# Reshaping a nanobody against a Hymenobacter TonB family protein

The starting nanobody sits against a helical stretch of its target, a TonB family protein from Hymenobacter, with CDR3 reaching toward the neighbouring strands. All structures and binding outcomes here are computed, not measured.

Target: MKHCSGCRYPVYKDGGVEGMLWAIGKNVRFPEHLQKDGKVFVQFTINEQGQVRNAVVKQGFRPDADSAAVRAVRLLGEFTPALDAQGRPIAVRQTVPVTFSLQ

Starting nanobody: QVQLVESGGGLVQAGGSLRLSCAASGRTFGDVVMGWFRQAPGKERESVAAISLSGSWTHYADSVKGRFTISRDNSKNTVYLQMNSLKPEDTAVYYCAALGRKQQQQGEYTIYWGQGTQVTVSS

Backbone model:
């Protein structure tokens, strides 16, 4: 989100960034037989109603981890939507990394 | 790099108590959220409890509400899980987890996992 007087970033309703990241971790399925660390970058849209849409892999790691990461993002609850400088709801795109670690 | 070290697991009778500790070391600890997951044999890993850096947001699984209490001491980079009124169903490996930034890069967060500590509750 760019710097803008009067603009508002989207905020996850259940705990903000902290709640969002925990919700992703709660729903992600840990892949079997992980042999190295990896990340999946999931891109998604938060629409004008605060709903998650169009979750896709922007940068993958391996197919099962990719699927688990996208599914976890699709299970997110609602955000307060982003607002432009005139206070109108706007759709915005987010990217989150989902990390898979051997430990 | 963040390292998480759990302690406090063990064997306890039903109705008993245990306190788990998770000490974090490395750069990004204290920025976001720490908490606990658990995994029982044959089950998927599930969230148990989480707490934000400020302590203003907490989360508990329904199955542990009223029995478990999460807290943190940011001066020690440590999170605690007080587990009271333990049941055999609480038997699992408990994993500390931390969510934070690895570096000062916008929009990038990393989850870190501990190695796990066994909690066994006998009937």
């Amino acid at each position: 989100m760019k710097h803008c007087s009067g603009c508002r970033y989207p905020v996850y309703k259940d705990g903000g960034v902290e709640g969002m990241l925990w919700a992703i971790g709660k729903n992600v399925r840990f892949p079997e037989h992980l042999q190295k660390d990896g990340k999946v970058f999931v891109q998604f849209t938060i629409n004008e109603q605060g709903q998650v849409r169009n979750a896709v892999v922007k940068q993958g790691f391996r197919p099962d981890a990719d699927s688990a990461a996208v599914r976890a993002v699709r299970l997110l609850g609602e955000f307060t939507p982003a607002l432009d400088a005139q206070g109108r709801p706007i759709a915005v795109r987010q990217t989150v990394p989902v990390t898979f670690s051997l430990q | 790099q963040v390292q998480l070290v759990e302690s406090g697991g063990g064997l306890v009778q039903a109705g008993g108590s245990l306190r788990l500790s998770c000490a974090a070391s490395g750069r990004t600890f204290g920025d976001v959220v720490m908490g606990w997951f658990r995994q029982a044999p044959g089950k998927e890993r599930e969230s148990v409890a989480a707490i934000s850096l400020s302590g203003s947001w907490t989360h508990y699984a329904d199955s542990v509400k009223g029995r478990f209490t999460i807290s943190r001491d940011n001066s020690k980079n440590t999170v605690y899980l007080q587990m009271n009124s333990l049941k055999p169903e609480d038997t699992a490996v408990y994993y500390c987890a931390a969510l934070g930034r690895k570096q000062q890069q916008q929009g990038e967060y990393t989850i870190y996992w501990g190695q796990g500590t066994q909690v066994t509750v006998s009937s």

Numbering is sequential along each chain. Binder residues V33, F37, S47, A50, W57, H59, A97 and L99 surround the target's W22, and binder E108 forms a salt bridge with target K39. Each mutant is compared with the parent, the best design so far.

## A50->Y

Binder A50, in CDR2, packs against target W22. Is predicted binding weaker or stronger with tyrosine here?

Result: Weaker. No reliable pose emerges, probably because the ring needs more room than W22 leaves.

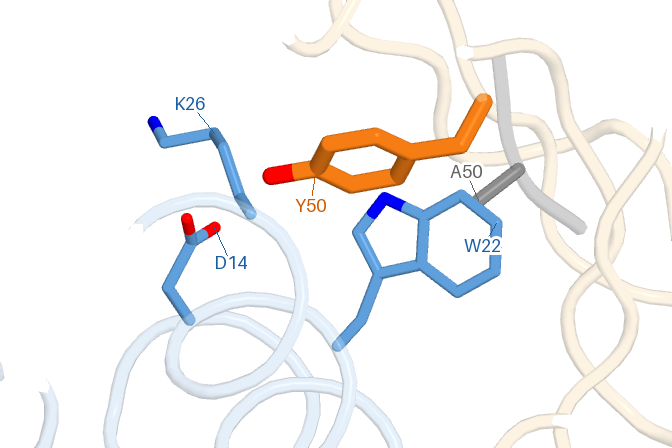
A50->Y near target D14, W22 and K26, with the old side chain gray, the new one orange and target residues blue. The close-ups each come from a single predicted structure, whose polar contacts are dashed; the description keeps to bonds found in a majority of the models.

## G35->D

Binder G35, in CDR1, grazes target W22. Is aspartate bad news for predicted binding?

Result: Yes, and the pose becomes uncertain. Burying a charge beside tryptophan is probably costly.

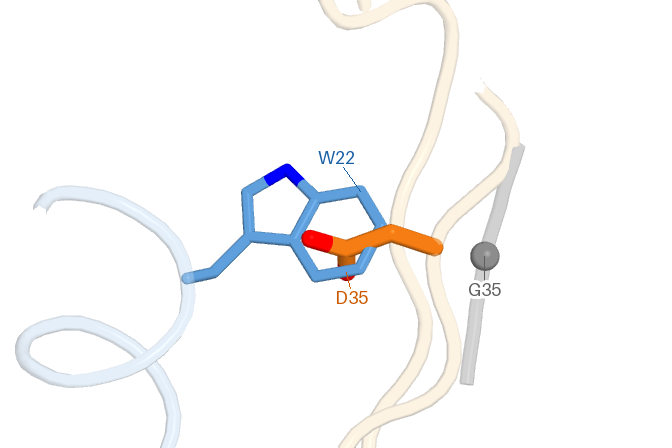
G35->D, overlaid on the parent's pose, near target W22.

## T110->I

Binder T110, in CDR3, brushes target K39 and T99. Does isoleucine weaken the predicted interaction?

Result: No, it is essentially unaffected, and the parent stays. I110 only skims T99. Binder V32 and A97 lose their packing and W57 its hydrogen bond, at little apparent cost.

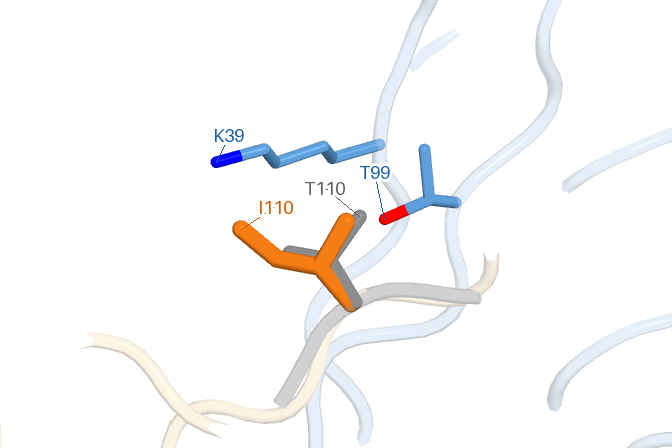
T110->I near target K39 and T99.

## V33->H/S52->K/W57->R

Binder V33 (CDR1) and S52 (CDR2) lean on target E18, and V33 also on W22. Binder W57 (CDR2) covers target G15, G19 and W22 and hydrogen-bonds to D14. Is the mutant predicted to be weaker or stronger?

Result: Weaker, with no dependable pose. Lost hydrophobic packing may outweigh any attraction to the target's acids, though no change is tested alone.

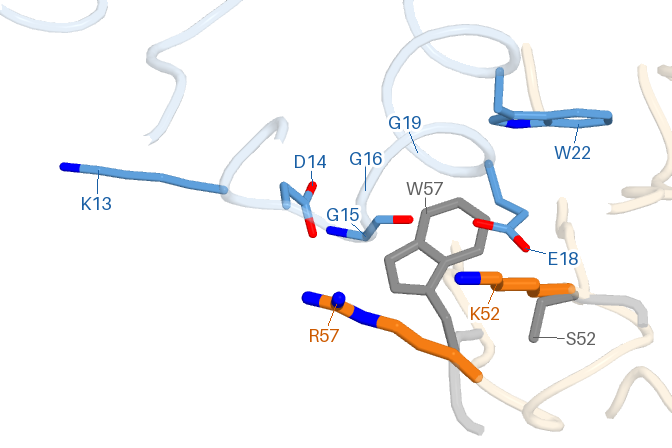
W57->R and S52->K, overlaid on the parent's pose, near target D14, E18, G19 and W22.

## A50->L/G107->S/E108->G

Binder A50 rests on target W22. In CDR3, G107 skims target T95 and P97, and E108 pairs with target K39. Are these changes bad news for predicted binding?

Result: Yes. The binder cannot be placed confidently. Crowding at W22 or removal of the acid could each be responsible.

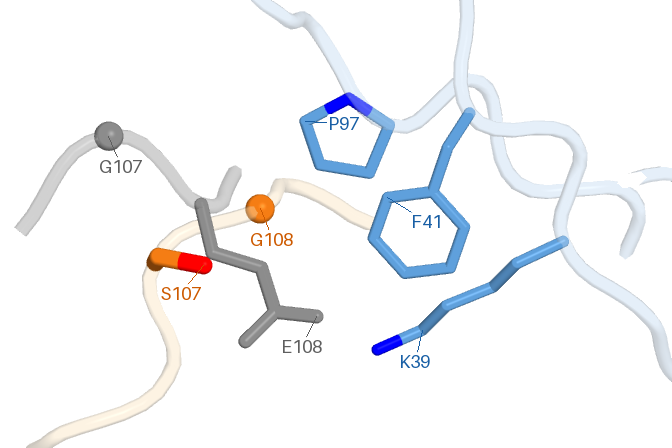
E108->G and G107->S near target K39, F41 and P97.

## G35->Y/A50->F/A97->V

Binder A50 and A97 (CDR3) pack against target W22, which binder G35 just reaches. Does enlarging all three weaken the predicted interaction?

Result: Yes, and no convincing pose remains. Together they probably fill the space W22 occupies.

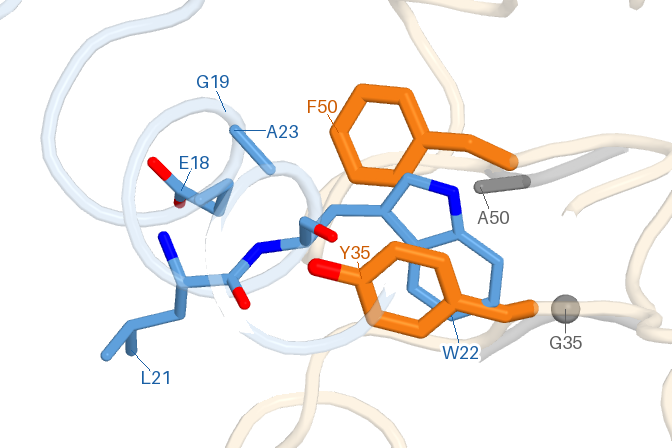
G35->Y and A50->F, overlaid on the parent's pose, near target E18, L21 and W22.

## L99->D

Binder L99, in CDR3, lies against target L21 and W22. Is predicted binding weaker or stronger with aspartate?

Result: Weaker, without a trustworthy pose. A carboxylate likely suits this hydrophobic patch poorly.

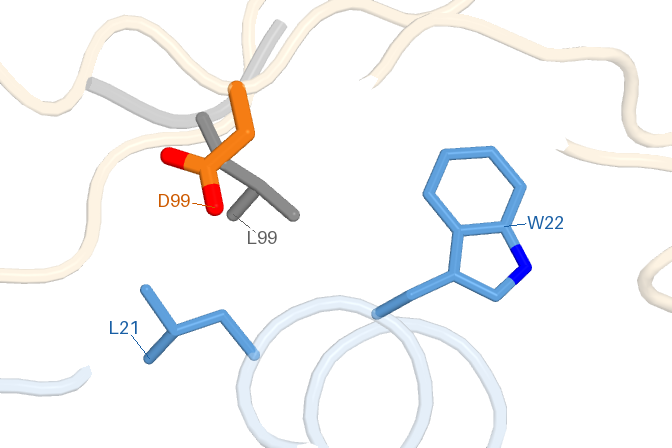
L99->D near target L21 and W22.

## I111->M

Binder I111, in CDR3, lightly touches target G25 and T99. Is methionine bad news for predicted binding?

Result: No, it is good news, and this mutant becomes the parent. M111 packs against target W22 and G25. Its longer, flexible chain probably reaches a surface that branched isoleucine cannot.

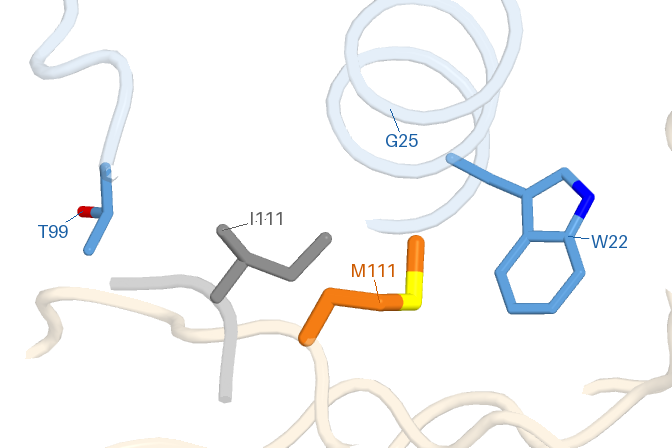
I111->M near target W22, G25 and T99.

## L99->D, alongside M111

In this parent, binder L99 packs against target L21. Does aspartate weaken the predicted interaction here?

Result: Yes, greatly, and the pose is again uncertain. M111 apparently cannot compensate for a charge at this hydrophobic contact.

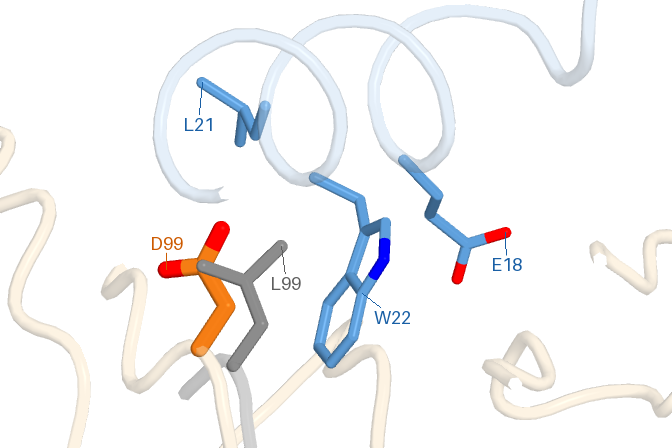
L99->D near target E18, L21 and W22.

## V32->L

Binder V32, in CDR1, packs against target E18. Is predicted binding weaker or stronger with leucine?

Result: Stronger, so L32 is carried forward. It still rests on E18, and the contacts do not explain the gain.

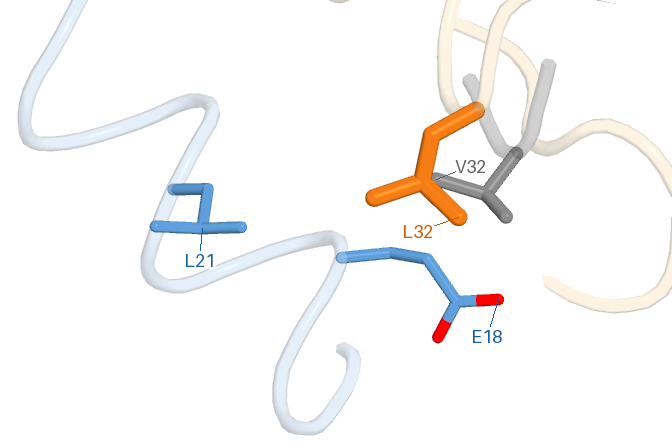
V32->L near target E18 and L21.

## L53->R/H59->N/E108->D

In CDR2, binder L53 has no steady contact and H59 grazes target D14. Binder E108 packs against target K39 and P97 and salt-bridges K39. Are these changes bad news for predicted binding?

Result: No, they are good news, and all three enter the parent. R53 meets target E18 through packing, a salt bridge and a backbone hydrogen bond. N59 hydrogen-bonds to D14, and D108 keeps the glutamate's contacts. Binder L32 and A97 lose their packing on target E18 and W22, respectively. The new polar pairings plausibly help, but no single change can take the credit.

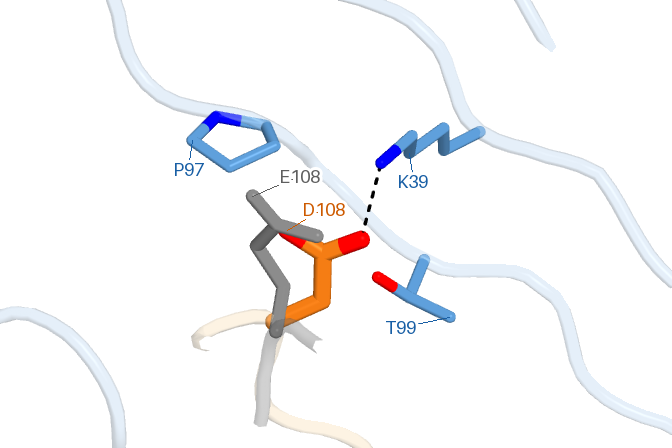
E108->D near target K39, P97 and T99.

## A50->D/K102->R/Y112->Q

Binder A50 sits against target W22. In CDR3, K102 salt-bridges target D37 and Y112 brushes target Q103. Does this combination weaken the predicted interaction?

Result: Yes, greatly. D50 keeps the packing, hydrogen-bonds to W22 and salt-bridges target K26, which binder M111 now also contacts. Q112 still brushes Q103. However, R102 has no steady partner, binder S47 leaves K26, and binder W57 loses its hold on target D14. These losses, or the cost of burying aspartate, may outweigh the new bonds.

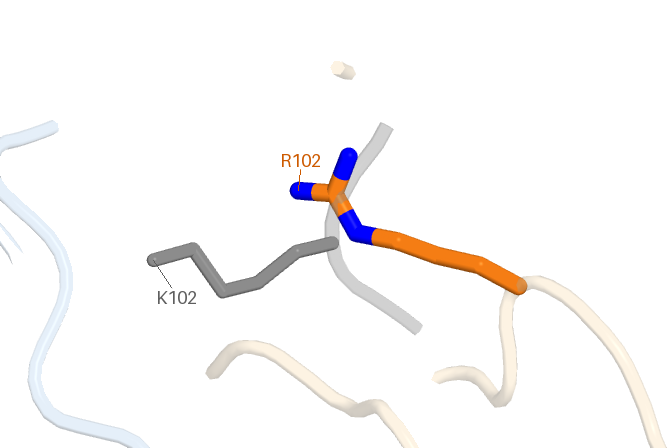
K102->R, with the parent laid onto the new pose and no target residue close enough to draw.

## Y112->F

Binder Y112 makes only glancing contact with target Q103. Is predicted binding weaker or stronger with phenylalanine?

Result: Neither, so the parent stays. F112 touches Q103 just as lightly, suggesting the hydroxyl contributes little.

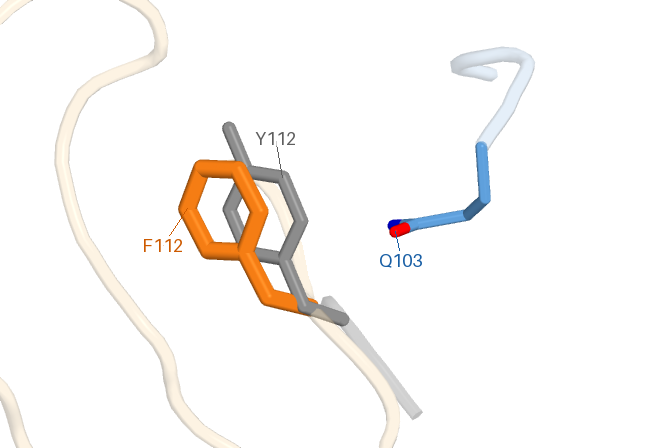
Y112->F near target Q103.

## V33->Y/R53->H/Y112->T

Binder V33 packs against target E18 and W22, binder R53 bonds to E18, and binder Y112 grazes target Q103. Are these changes bad news for predicted binding?

Result: Yes, very bad, with no reliable pose. Crowding at position 33 and loss of arginine's charge are both plausible causes.

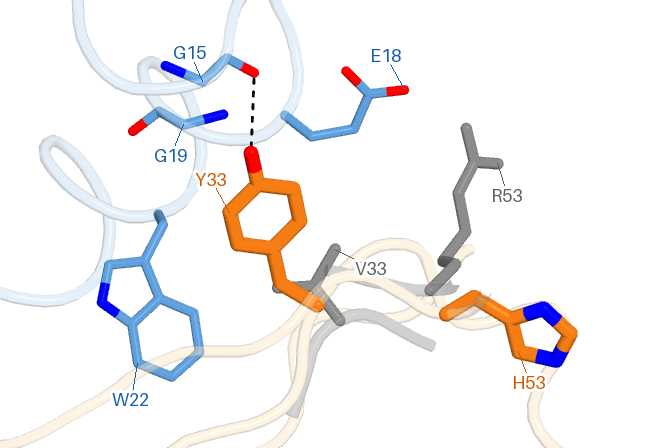
V33->Y and R53->H near target G15, E18, G19 and W22.

## A50->L/D108->T/Y112->P

Binder A50 contacts target W22, binder D108 engages target K39 and P97, and binder Y112 skims target Q103. Does this combination weaken the predicted interaction?

Result: Yes, greatly, leaving the pose unresolved. Leucine may crowd W22, threonine cannot form a salt bridge, and proline may distort the backbone. Their effects cannot be separated.

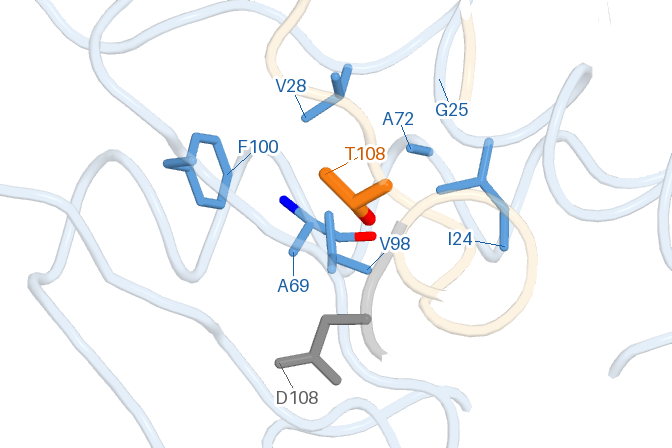
D108->T, overlaid on the parent's pose, near target I24, G25, V98 and F100.

## G107->D

Binder G107 has no steady target contact in this parent. Is predicted binding weaker or stronger with aspartate?

Result: Neither, and the parent stays. D107 just reaches target P97, while binder D108 loses its packing there and binder K102 gains packing on target D37. These shifts may cancel out.

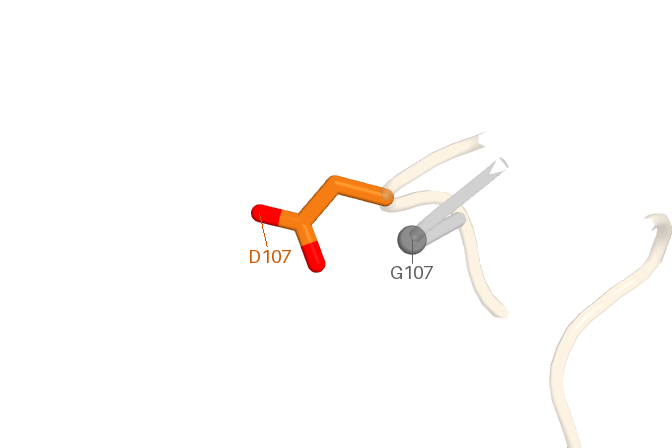
G107->D, with no target residue close enough to draw.

## The best design

The best design carries V32->L/L53->R/H59->N/E108->D/I111->M. It is predicted to bind far better than the start, with a confidently modelled interface.

Final nanobody: QVQLVESGGGLVQAGGSLRLSCAASGRTFGDLVMGWFRQAPGKERESVAAISRSGSWTNYADSVKGRFTISRDNSKNTVYLQMNSLKPEDTAVYYCAALGRKQQQQGDYTMYWGQGTQVTVSS

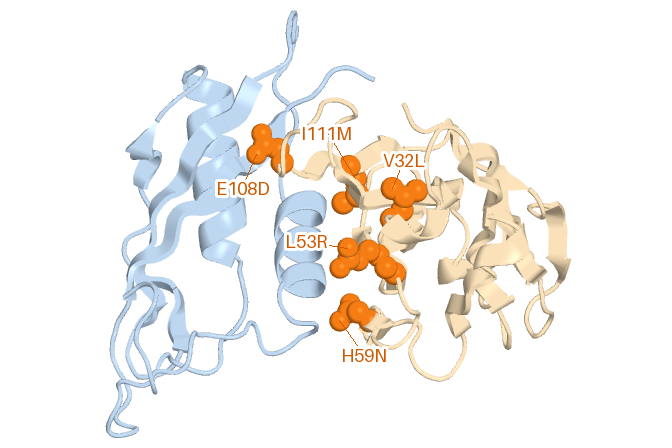
The final complex, with the target pale blue, the binder pale orange and the changed side chains as orange spheres.

## What this target wants

The predictions favor a hydrophobic cradle for target W22 and L21, built from binder V33, F37, L99, Y109 and a flexible M111. Small residues appear to suit binder positions 35 and 50. They also favor leucine at 32, for unclear reasons, and keeping W57 over target G15 and G19.

Around this core, the favored design matches polar partners: binder R53 with target E18, N59 and W57 with target D14, K102 with target D37, and an acid at 108 with target K39. Their individual contributions remain untested. Binder Y109 and M111 add backbone hydrogen bonds to target T99 and Q103.

Binder positions 107, 110 and 112 tolerate the single changes tried, without predicted gain. The predictions argue against bulk at 50, aspartate at 35 or 99, and combinations that strip away W57's packing or the salt bridges.